Minibinder variants against a GNAT family acetyltransferase from Peptoniphilus

The starting design is a helical minibinder of 89 residues that lays its fourth helix across loops and short helical stretches of the target, a GNAT family acetyltransferase from Peptoniphilus.

Target sequence: MELRLAREYDREIILKIYDDGSRKLKSLGLDQWQGHDKPNLDNFKKLIENKNIFVLENDGKVVSTVIIYDYDIDYENNLDGTWKSPRPYVALHRIGTLESERKKGYGRRVIEMSESYAKENNFKSVRIDTHRGNKDMQRLLSSLSYKYVGIVYLGGKNERLAFEKVL

Starting design: SLDYLARFLDEELVARLRELGRIMATPAGRRARRASRRGQRGSGLLDQQLDEFEAAESRASNRAMQAEEKGDMDTYRLLEAALQEVRQQ

On helix 4, the binder's Ser58 and Asn62 hydrogen-bond to target Asp70, Arg59 and Arg63 lean on target Tyr71, and Met65 rests against target Lys46, Leu47 and Asn50. Binder Glu68, Glu69 and Lys70 form salt bridges, while the N-terminal region lies by target Ile73, Glu76 and Asn77. All structures and outcomes here are computed predictions about the interface, not measurements.

Step 1. With R59M+R63V applied, binding to the target is predicted to be reduced. Both binder arginines lie against target Tyr71, and Arg63 also reaches Ile73. Methionine removes a positive charge from beside target Arg87, which might be expected to help, but the variant cannot be placed reliably, so the cause is uncertain. The starting design remains the running best.

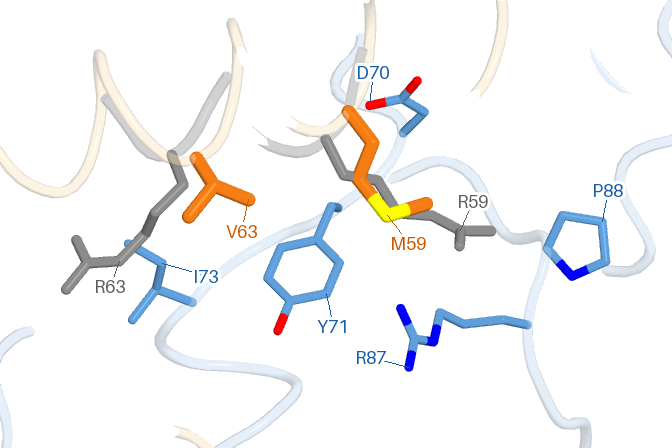
R59M+R63V, with old side chains in gray, new ones in orange, and target Asp70, Tyr71, Ile73, Arg87 and Pro88 in blue. Each close-up shows one of several predicted models, with close polar atoms joined by dashes; the text counts only contacts that most of the models share.

Step 2. The binder bearing L9F+N62V is predicted to stick far worse than the running best. Leu9 sits against target Ile73, Glu76 and Asn77, and Asn62 hydrogen-bonds to target Asn52 and Asp70. A valine side chain cannot make those bonds, though without a trustworthy pose the bulkier Phe9 may equally be responsible.

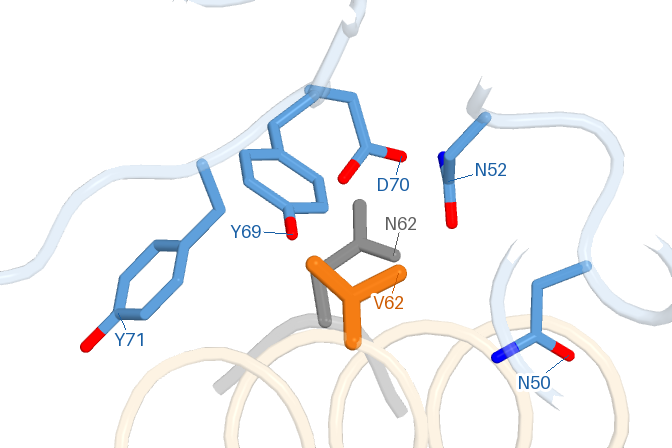
N62V beside target Asn50, Asn52, Tyr69 and Asp70.

Step 3. The A6S+N62S variant looks, as modelled, like a better binder than the running best. Ser6 leaves target Ile73 to hydrogen-bond with Asp70, while Ser62 gives up that aspartate, keeps target Asn52 and touches Asn50. The binder shifts, trading contacts made by Leu2 and Leu9 for a hold by Arg7 on target Arg87 and Pro88. Both mutations are carried forward.

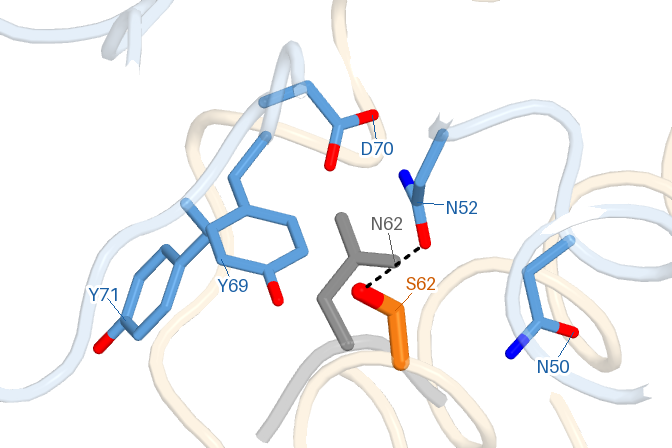
N62S beside target Asn50, Asn52, Tyr69 and Asp70.

Step 4. With D3V+D10H applied, predicted binding is enhanced. Position 3 leaves target Asn122 and only grazes Asn77, but His10 settles against target Tyr71, which Asp10 hardly reaches. The pose shifts again: binder Arg63 pairs with target Asp70 and binder Leu9 meets target Tyr71 and Arg87, while Ser6 and Arg7 lose their hydrogen bonds to the target. Shedding two negative charges may suit this acidic loop. Both mutations stay.

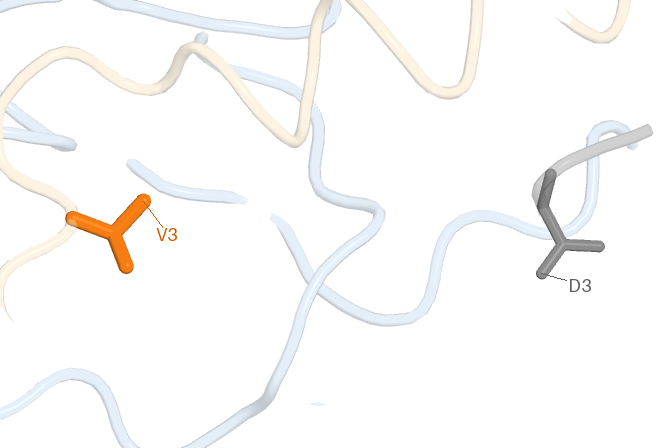
D3V, with the old binder laid onto the new pose and no target residue near enough to draw.

Step 5. The binder bearing R59Y+S62H is expected to stick far worse than the running best. Arg59 lies against target Asp70 and Phe123, and Ser62 fits by target Asn50 while bonding to Asn52. No dependable pose emerges for the variant. Two rings may crowd this patch, or the lost positive charge may matter.

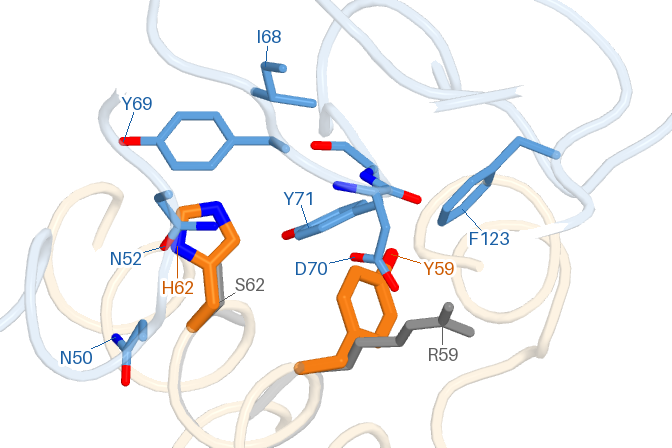
R59Y+S62H laid onto the earlier design's pose, near target Asn50, Asn52, Asp70 and Phe123.

Step 6. The F8M+L9N variant looks like a far better binder in the prediction. Phe8 has no stable contact and Leu9 rests on target Tyr71 and Arg87, which both new residues merely brush. These local contacts do not explain the gain. It may come from elsewhere, as binder Val3 nestles against target Pro88, Asn122 and Phe123, although binder Arg63 loses its salt bridge. This variant becomes the running best.

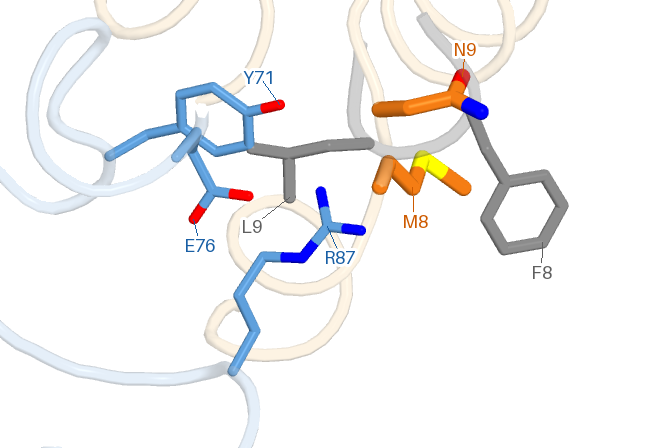
F8M+L9N near target Tyr71, Glu76 and Arg87.

Step 7. With V3Y+R63V applied, computed binding is greatly reduced. Tyr3 leaves valine's niche at target Pro88, Asn122 and Phe123 and only skims Lys124, suggesting that the ring is too large. Val63 keeps target Tyr71 and adds Ile73. However, binder His10 loses target Tyr71, and binder Ser6 loses a hydrogen bond to target Asp70 that the running best has regained.

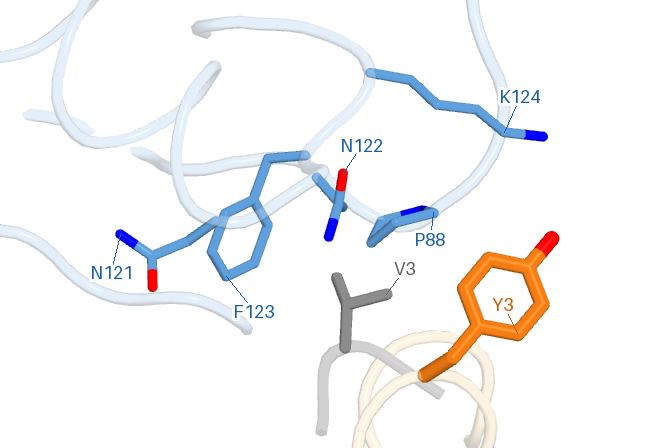
V3Y near target Pro88, Asn122, Phe123 and Lys124.

Step 8. The binder bearing R59H+M65H is predicted to stick far worse than the running best. His59 offers target Asp70 a hydrogen bond in place of arginine's salt bridge. Met65 spans target Asn43, Lys46, Leu47 and Tyr69, whereas His65 reaches only Asn43. A rigid, polar ring seems a poor substitute for a flexible, nonpolar chain here.

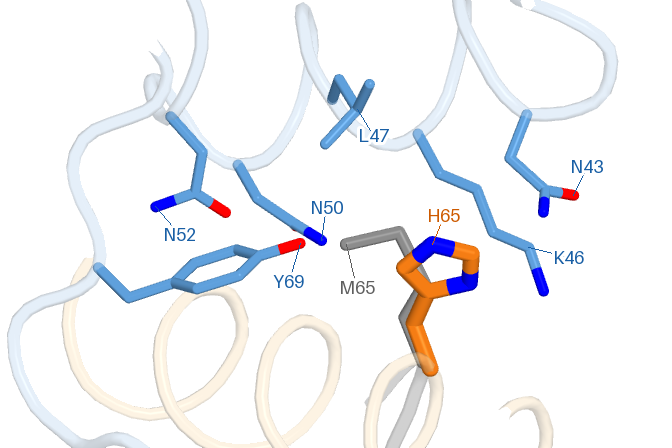
M65H among target Asn43, Lys46, Leu47 and Tyr69.

Step 9. As modelled, the R63L+M65W variant looks like a far worse binder than the running best. It replaces both the arginine on target Tyr71 and the methionine by target Leu47 and Tyr69, and its placement is unresolved. Both newcomers are hydrophobic, which hints that shape matters as well as nonpolar character.

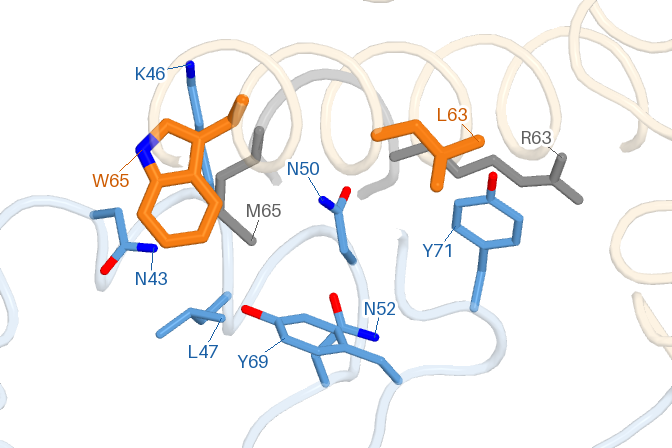
R63L+M65W near target Lys46, Leu47, Tyr69 and Tyr71.

Step 10. With S58R+K70Y applied, binding is expected to be maintained. Arg58 trades serine's hydrogen bond to the target's Asn50 backbone for contact with Asn50 and the like-charged Lys51. Tyr70 stays against target Ile73 and Asp74, replacing lysine's salt bridge with a hydrogen bond. Gains and losses may cancel, and the running best is unchanged.

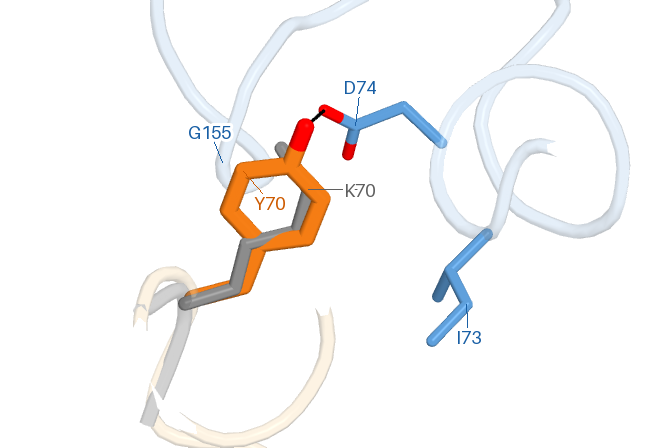
K70Y beside target Ile73, Asp74 and Gly155.

Step 11. The binder bearing R7E+R63A is computed to stick far worse than the running best. Glu7 keeps the backbone hydrogen bond to target Arg87 and the contact with Pro88, but no longer lies along Arg87. Ala63 falls short of target Tyr71, and binder Gln66 lets go of target Ile73. A new salt bridge from binder Lys70 to target Asp72 apparently cannot compensate.

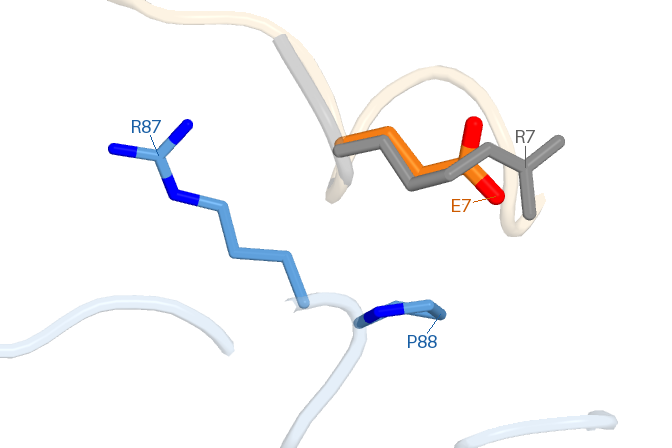
R7E beside target Arg87 and Pro88.

Step 12. The R59A+E69Q variant looks like a worse binder in the prediction. Ala59 forfeits the salt bridge to target Asp70, and neighboring binder Ser58 loses its bond to target Asn50. Binder position 69 goes from no stable contact to a faint touch on target Asn43 and Tyr69, so the missing arginine is the likelier cause, though it is not tested alone.

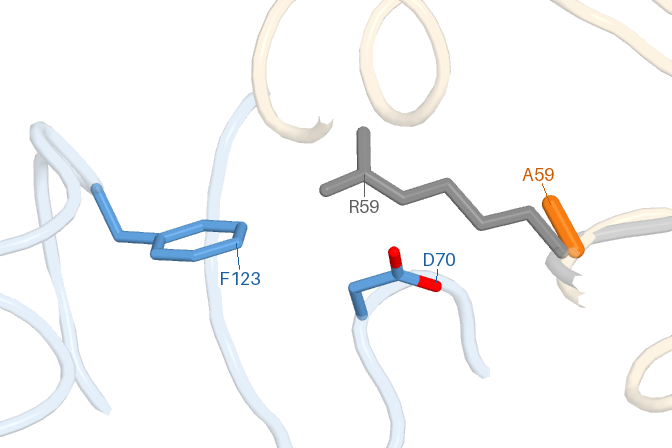
R59A near target Asp70 and Phe123.

Step 13. With R7Y+R63Y applied, predicted binding drops sharply. Tyr7 still covers target Arg87 and Pro88 but lacks the backbone hydrogen bond. Tyr63 keeps target Tyr71 and adds a bond to Asp70, yet binder Gln66 loses target Ile73 and binder Lys70 eases away from target Asp74. Accommodating the rings may unsettle the rest of helix 4.

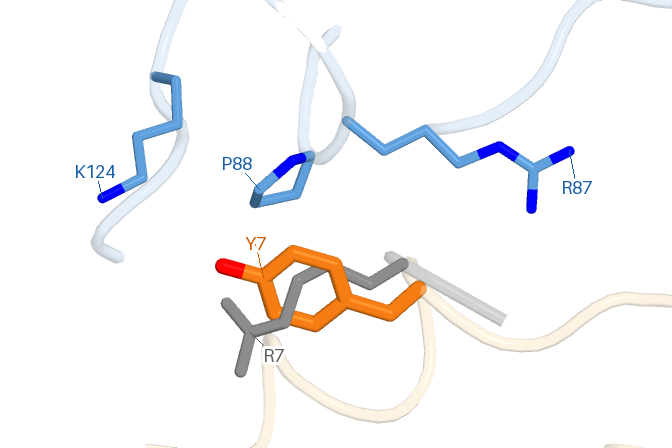
R7Y near target Arg87, Pro88 and Lys124.

Step 14. The binder bearing S6A+S58P is predicted to stick about as well as the running best. Each serine's hydrogen bond disappears, but Ala6 stays against target Asp70 and Pro58 against target Asn50. These bonds seem dispensable when compact residues preserve the fit. Neither mutation is carried forward.

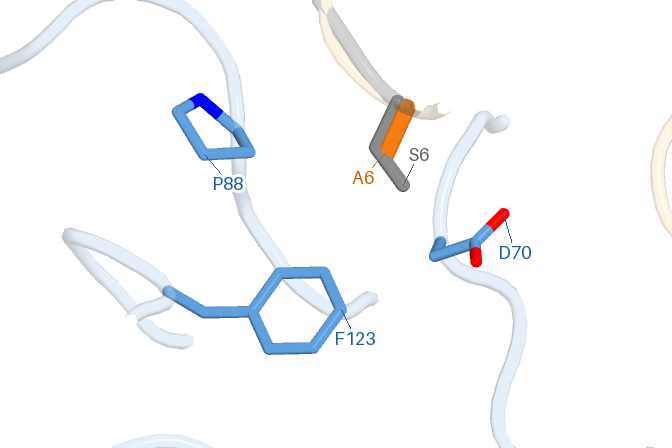
S6A near target Asp70, Pro88 and Phe123.

Step 15. As computed, the R59V+R63E variant looks like a far worse binder than the running best. It removes the arginines that engage target Asp70 and Tyr71, and no reliable pose results. Valine cannot form a salt bridge, and glutamate is plausibly repelled by a target stretch that carries Asp70, Asp72 and Asp74.

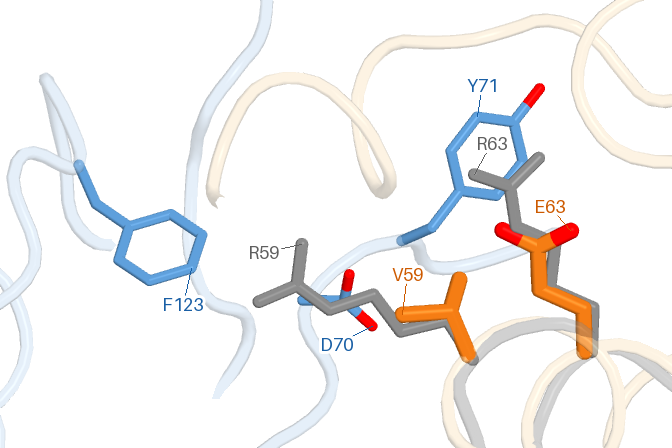
R59V+R63E laid onto the earlier design's pose, near target Asp70, Tyr71 and Phe123.

Step 16. With S1D+M65R applied, modelled binding is greatly reduced. Position 1 only grazes target Asn122 either way. Arg65 abandons methionine's seat among target Asn43, Leu47 and Tyr69 and scarcely meets Lys46, while the binder's own Arg87 comes close to that lysine. Lost packing and repulsion between positive charges probably both contribute.

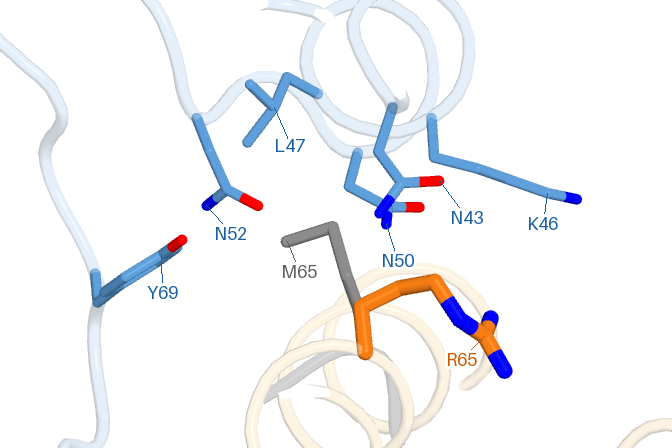
M65R among target Asn43, Lys46, Leu47 and Tyr69.

Step 17. The binder bearing S6R+E68D is expected to stick far worse than the running best. Arg6 leaves target Asp70 for Pro88, Phe123 and the backbone of Asn121, apparently displacing binder Val3 from the first two. The shorter Asp68 loses a marginal touch on target Lys46, and binder Gln66 loses its bond to the target's Ile73 backbone.

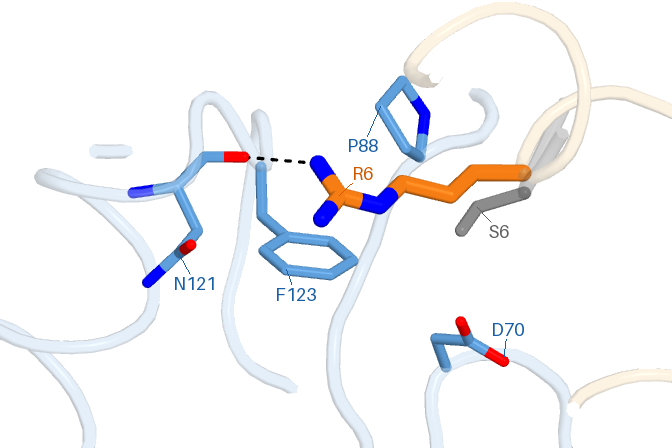
S6R near target Asp70, Pro88, Asn121 and Phe123.

Step 18. The S61T+R63S variant looks like a far worse binder in the prediction. Thr61 touches target Asn50 without serine's hydrogen bond, and Ser63 hardly reaches target Tyr71, where arginine lies closely. Binder Ser6 also leaves target Asp70, and binder Val3 leaves target Asn122. New contacts, including binder His10 on target Ile73, seem not to make up the difference.

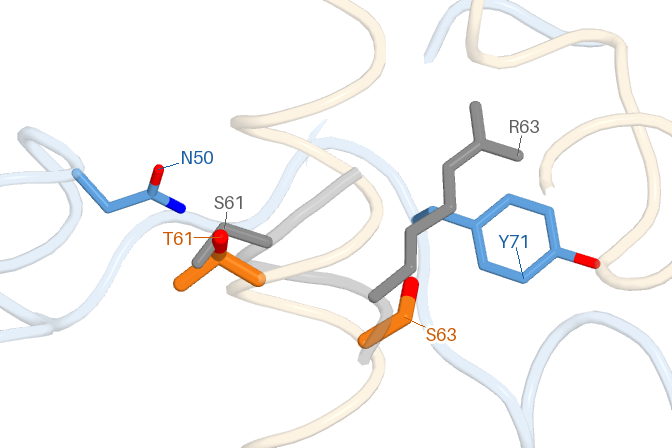
S61T+R63S beside target Asn50 and Tyr71.

The overall best is the design from step 6, carrying D3V+A6S+F8M+L9N+D10H+N62S. It is predicted to bind far better than the start, with a confidently modelled interface.

Final design: SLVYLSRMNHEELVARLRELGRIMATPAGRRARRASRRGQRGSGLLDQQLDEFEAAESRASSRAMQAEEKGDMDTYRLLEAALQEVRQQ

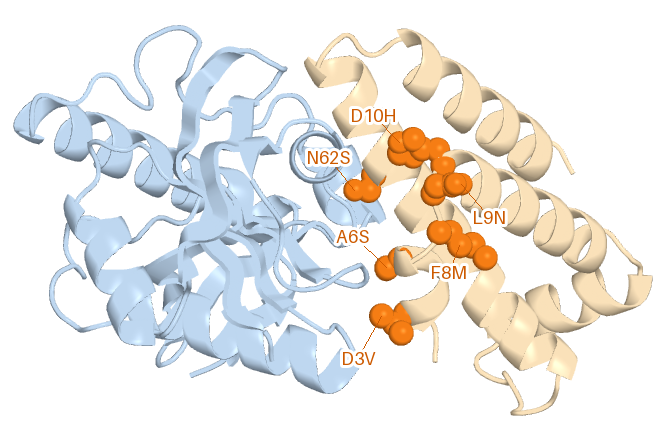
The whole final complex, with the target in pale blue, the binder in pale orange and side chains that differ from the start as orange spheres.

Because every step pairs two mutations, preferences at single positions are inferences. The predictions favor an interface carried by binder helix 4: Arg59 pairing with target Asp70, Arg63 lying on target Tyr71, and flexible, nonpolar Met65 filling the patch around target Leu47 and Tyr69. Binder Gln66 bonds to the target backbone at Tyr71 and Ile73, and small polar serines at binder positions 61 and 62 suit target Asn50 and Asn52.

Near the binder's N-terminus, the predictions favor a compact hydrophobic residue at 3 against target Pro88 and Phe123, a small residue at 6, arginine at 7 along target Arg87, and histidine at 10 on target Tyr71. The binder's Met8 and Asn9 help as a pair, probably indirectly, and its positions 58 and 70 appear tolerant. The changes to avoid, on these predictions, are bulk at 3, 6 or 62, rings or positive charge at 65, and replacement of the arginines at 7, 59 and 63.